Editing a nanobody against a mycobacterial DUF2802 protein

The target is a DUF2802 domain-containing protein from Mycobacteriaceae, or possibly one domain of it. The site is almost entirely helical, and the binder is a 118-residue nanobody.

Target sequence: MDRKTRTDNADAERELANMADGVILTRALAGVAEVQVWKLETLSAAGDDIDDHERVEASAELTMSLCTYSKQVKQMVDSGQSLADIAHLTGLEVDELRLAVSYAP

Starting nanobody: QVQLVESGGGMVQPGGSLRLSCAASGFTLIGSALSWVRRAPGKGPEWVSTISGFGFATNYADSVKGRFTISRDNAKNTLYLQMNSLKPEDTALYYCAARNVFTGEGHWGQGTQVTVSS

Every structure and binding effect here comes from prediction, so each is a plausible estimate rather than a measurement. Numbering runs sequentially along each chain, with no antibody scheme, and residues are the nanobody's unless marked as the target's.

In the starting model, all three CDRs meet the helix bearing target E34 and W38, and CDR3 also reaches target L66 and Y103. Each mutant is made from, and compared with, the template, meaning the best design so far.

1. The first edit is G to R at position 53 in CDR2, where the glycine backbone hydrogen-bonds to target E34. Predicted affinity is severely compromised. The mutant cannot be placed reliably on the target, so there are no contacts to explain the loss.

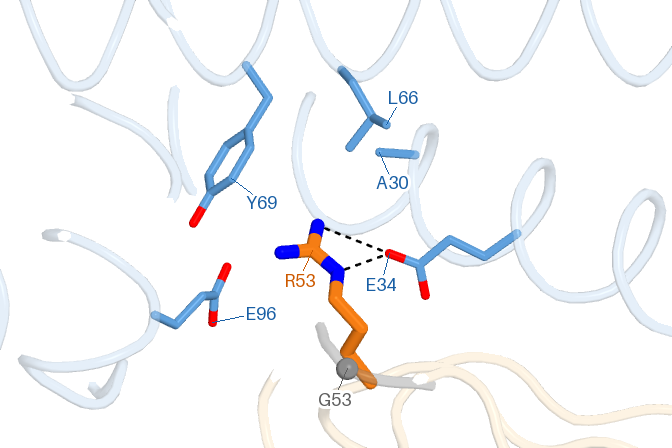
G to R at position 53, with the old residue gray, the new one orange, and target A30, E34, L66, Y69 and E96 blue. In every panel, a dashed line is a polar contact in that particular model; the text counts only contacts that most of the models share.

2. The edit is S to G at position 35 in CDR1, where the serine rests against target W38. The change helps predicted binding, and this mutant becomes the template. The glycine only grazes the tryptophan, but framework V37 and W47 now pack against it, while R99 lets go. F54 also gains a backbone hydrogen bond with target R27. Removing the side chain probably lets the large indole settle against the framework.

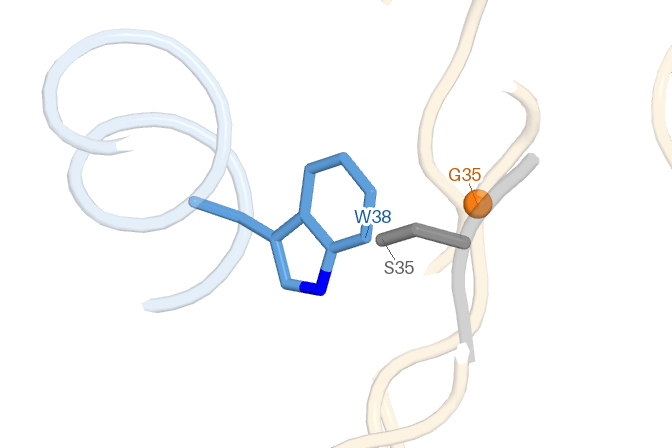
S to G at position 35, with target W38.

3. Next is A to Y at position 33 in CDR1, where the alanine lies against target E34. Relative to the template, this sharply lowers predicted affinity. No dependable binding arrangement emerges, perhaps because a phenol ring cannot fit so close to the helix.

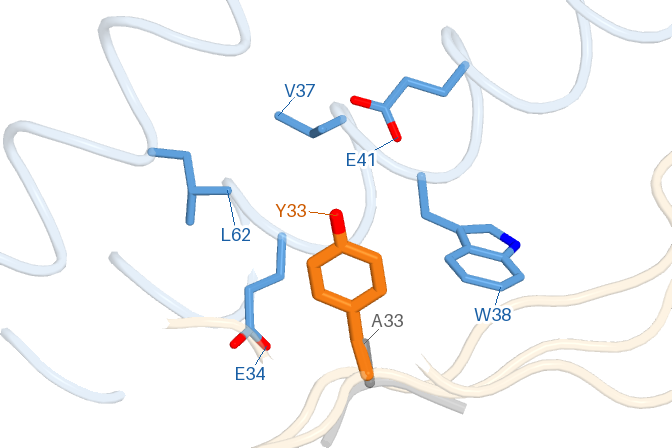
A to Y at position 33, with target E34, V37, W38, E41 and L62.

4. This mutant combines G to S at position 35 with G to F at position 53. The first glycine skims target W38, and the second bonds through its backbone to target E34. The result is a much looser predicted binder than the template. Its placement is uncertain, and this mutant alone cannot divide the loss between the edits.

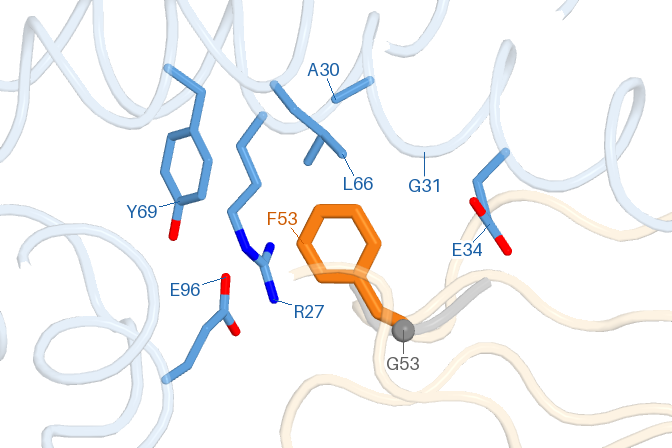
G to F at position 53, with target residues including E34, L66 and Y69.

5. The edit A to V at position 33 branches the side chain that touches target E34. It appears detrimental to modelled binding. Valine contacts target E34 and W38, S52 gains packing with target E34, and R99 forms a salt bridge to target E41, while I30 leaves target E93. Despite the added contacts, the extra bulk may seat the helix less comfortably.

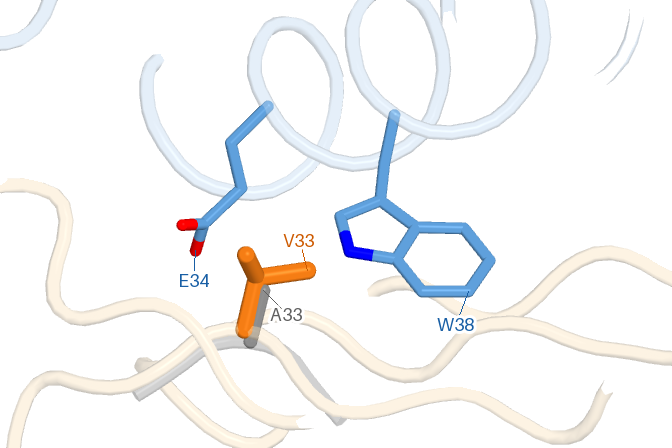
A to V at position 33, with target E34 and W38.

6. With A to I at position 33, the same alanine beside target E34 is replaced. Computed affinity is badly compromised, and no trustworthy complex forms. Valine, isoleucine and tyrosine together suggest a size limit, with the two larger residues costing most.

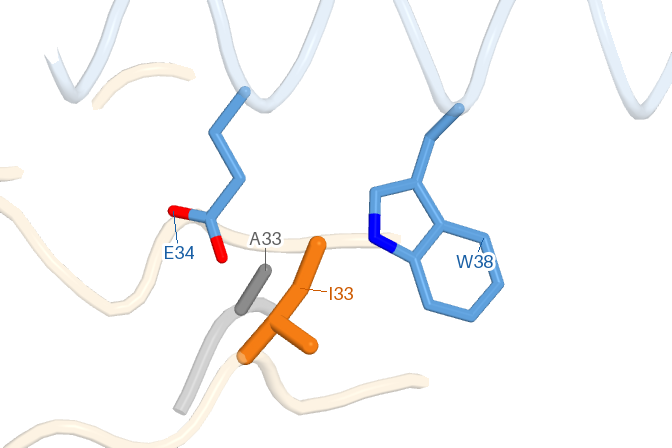
A to I at position 33, with target E34 and W38.

7. The edit is F to N at position 56 in CDR2, whose ring leans on target A28. The change greatly helps predicted binding and is carried forward. Asparagine only brushes target R27, but A33 trades its contact with target E34 for packing and a backbone hydrogen bond with target W38. R39 bonds to the backbone of target A46, while I30 loses target E93 and W47 loses target T42. A compact polar residue at this edge may allow a better seating of the whole nanobody.

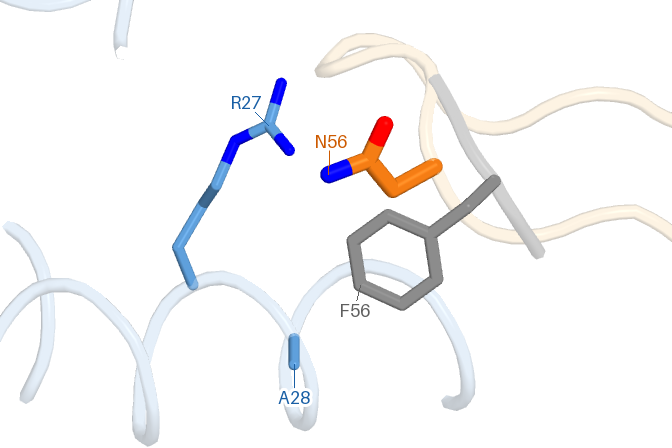
F to N at position 56, with target R27 and A28.

8. Next is S to M at position 52 in CDR2, where the serine sits against target G31 and E34. Against the new template, this lowers expected affinity considerably. Methionine keeps both contacts and adds target V35, which N59 now touches too. A33 regains target E34, but A57 comes off target G31. A glycine on a helix allows a close approach, and the long methionine may prop the loop away from it.

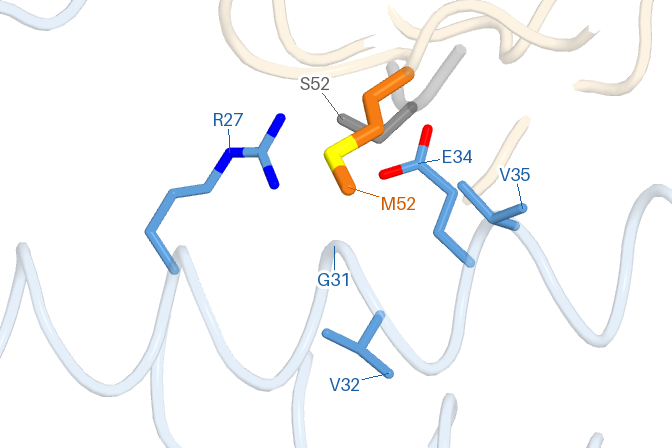
S to M at position 52, with target R27, G31, V32, E34 and V35.

9. The edit G to S at position 35 restores the original residue where glycine hardly meets target W38. The resulting binder is predicted to be far looser than the template. Serine and R99 contact the tryptophan, but V37 loses its packing there and A33 its hydrogen bond. The bond from R39 to target A46 goes too. Even a small side chain seems to displace the indole.

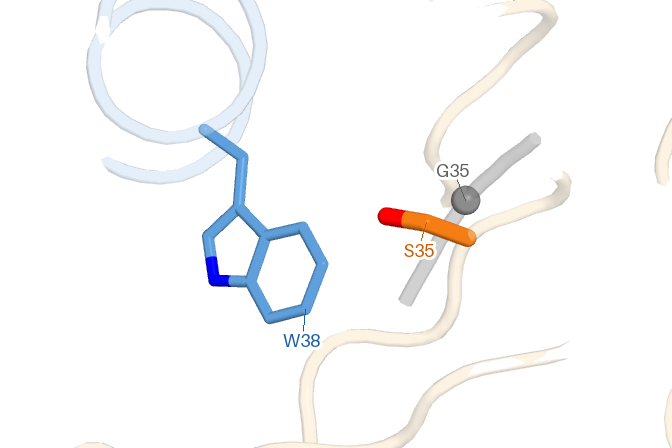
G to S at position 35, with target W38.

10. This mutant pairs G to S at position 35, beside target W38, with F to L at position 102 in CDR3, whose ring contacts target L66, L99 and Y103. The pair appears strongly detrimental to computed binding. Leucine misses target L66, and V37 again loses target W38, although serine only grazes it. The serine edit is very costly alone, so the leucine's own effect is unresolved.

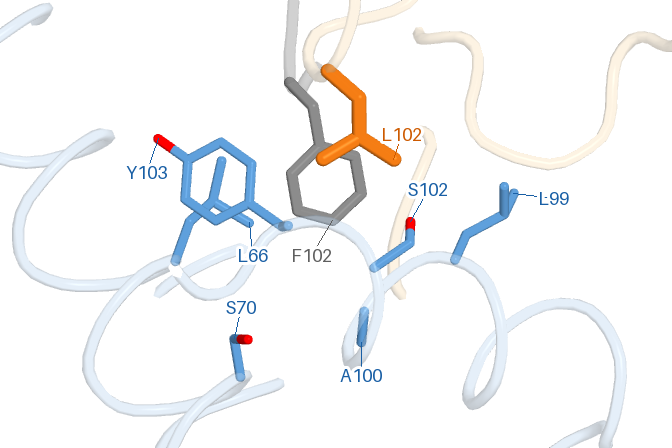
F to L at position 102, with target residues including L66, L99 and Y103.

11. The edit is N to S at position 56, where asparagine lightly touches target R27. Predicted affinity is compromised. Serine makes no lasting contact with the target, and A33 regains target E34. Being small and polar is apparently not enough here, and asparagine's longer reach may matter.

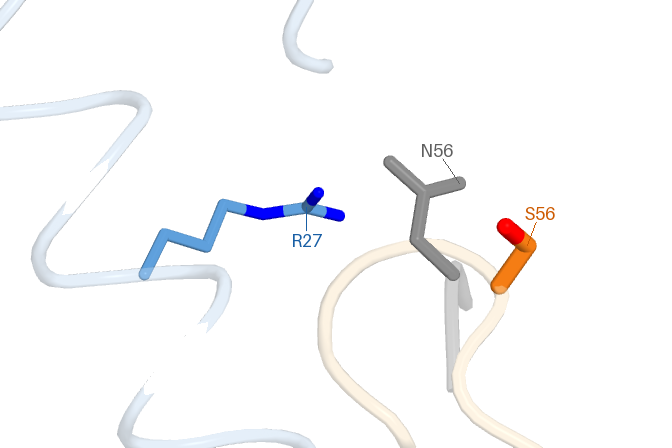
N to S at position 56, with target R27.

12. Two edits come together, G to D at position 31 in CDR1 and G to R at position 53. The first glycine grazes target L99, and the second has its backbone bond to target E34. The double change helps modelled binding and gives the new template. D31 hydrogen-bonds to target Y103, while R53 keeps the backbone bond and adds packing and a salt bridge with target E34. F54 shifts from target R27 and Y69 to target L99, and N56 bonds to the backbone of target R27. Charge pairing is a plausible contributor, but neither edit is isolated. The same arginine fares very poorly in mutant 1, so its effect presumably depends on the changes at position 31, 35 or 56.

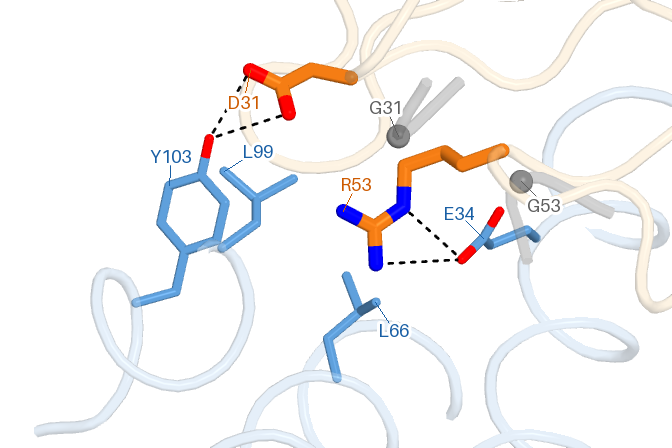
G to R at position 53 and G to D at position 31, with target E34, L66, L99 and Y103.

13. The edit D to P at position 31 replaces the aspartate bonded to target Y103. It keeps predicted affinity near baseline, and the template retains aspartate. Proline has no persistent target contact, which suggests that the hydrogen bond is dispensable and that R53 does not specifically need D31.

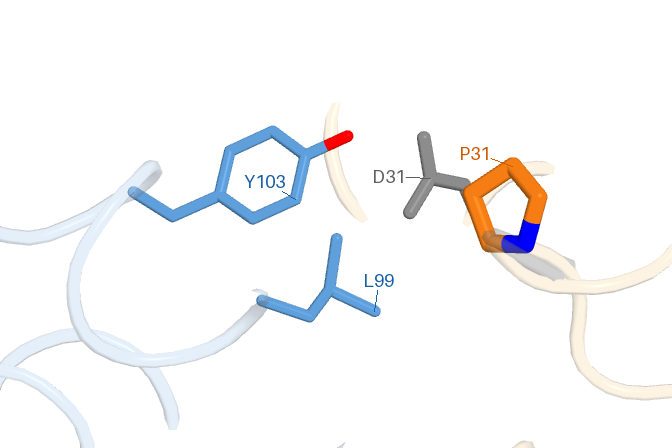
D to P at position 31, with target L99 and Y103.

14. With G to N at position 35, an amide enters where glycine skims target W38. This is expected to be a much looser binder than the template. It finds no reliable position on the target, plausibly because asparagine takes space that the indole needs.

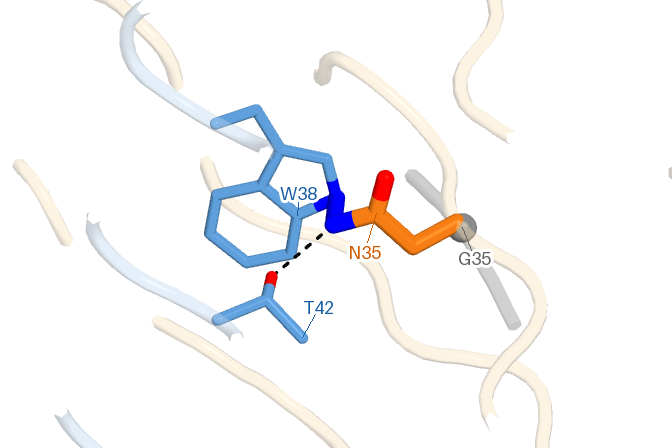
G to N at position 35, with target W38 and T42.

15. The edit is L to T at position 34 in CDR1, where leucine has only marginal contact with target W38. It appears inconsequential for predicted binding and is not kept. Threonine's contact is equally marginal, and R99 loses its packing against the tryptophan. This side chain usually points into the nanobody core, which may explain the indifference.

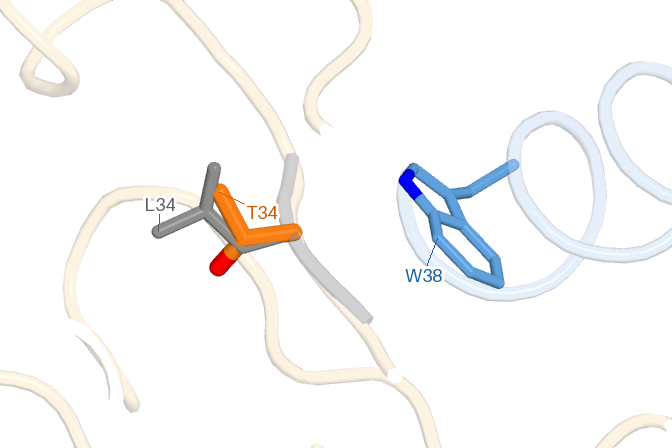
L to T at position 34, with target W38.

16. Next is V to I at position 101 in CDR3, where valine lies against target E34 and L66. Modelled affinity is compromised. Isoleucine keeps both contacts, but A33 leaves target E34 and R99 loses its salt bridge to target E41. The extra carbon seems to disturb its neighbours without finding a new partner.

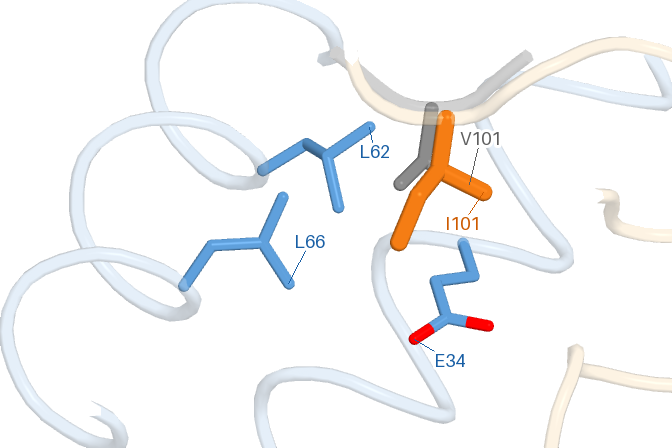
V to I at position 101, with target E34, L62 and L66.

17. The edit G to A at position 35 adds a methyl group where glycine just brushes target W38. The change greatly hurts predicted binding. No convincing complex emerges, and taken with serine and asparagine, this suggests that any side chain here crowds the tryptophan.

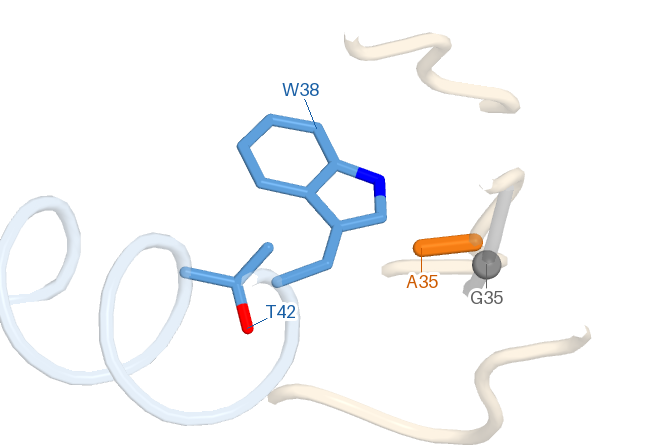
G to A at position 35, with target W38 and T42.

The best design is mutant 12, predicted to bind far better than the start. It carries G to D at position 31, S to G at position 35, G to R at position 53 and F to N at position 56.

Final nanobody: QVQLVESGGGMVQPGGSLRLSCAASGFTLIDSALGWVRRAPGKGPEWVSTISRFGNATNYADSVKGRFTISRDNAKNTLYLQMNSLKPEDTALYYCAARNVFTGEGHWGQGTQVTVSS

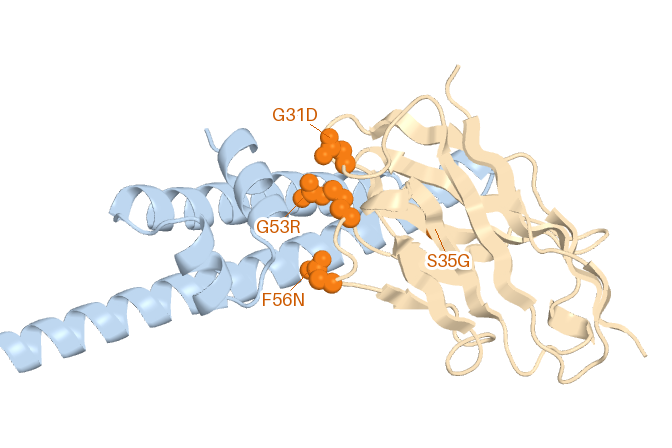
The final complex, with the target pale blue, the nanobody pale orange, and side chains that differ from the start as orange spheres.

Above all, the predictions favor leaving room for target W38. That means glycine at position 35 and alanine at position 33, with V37, W47, T50, A97 and R99 gathered around the indole. Along the same helix, they favor a small serine at position 52, facing target G31, and asparagine over phenylalanine or serine at position 56, near target R27.

The preferred model also answers target E34 and E41 with R53 and R99, although R53 is supported only in company with the other retained edits. Hydrophobic V101 and F102 cover target L66, and F54 covers target L99. Positions 31 and 34 tolerate the substitutions tried. The predictions argue against a side chain at position 35 and against added bulk at positions 33, 52 and 101, even where the larger residue touches more of the target.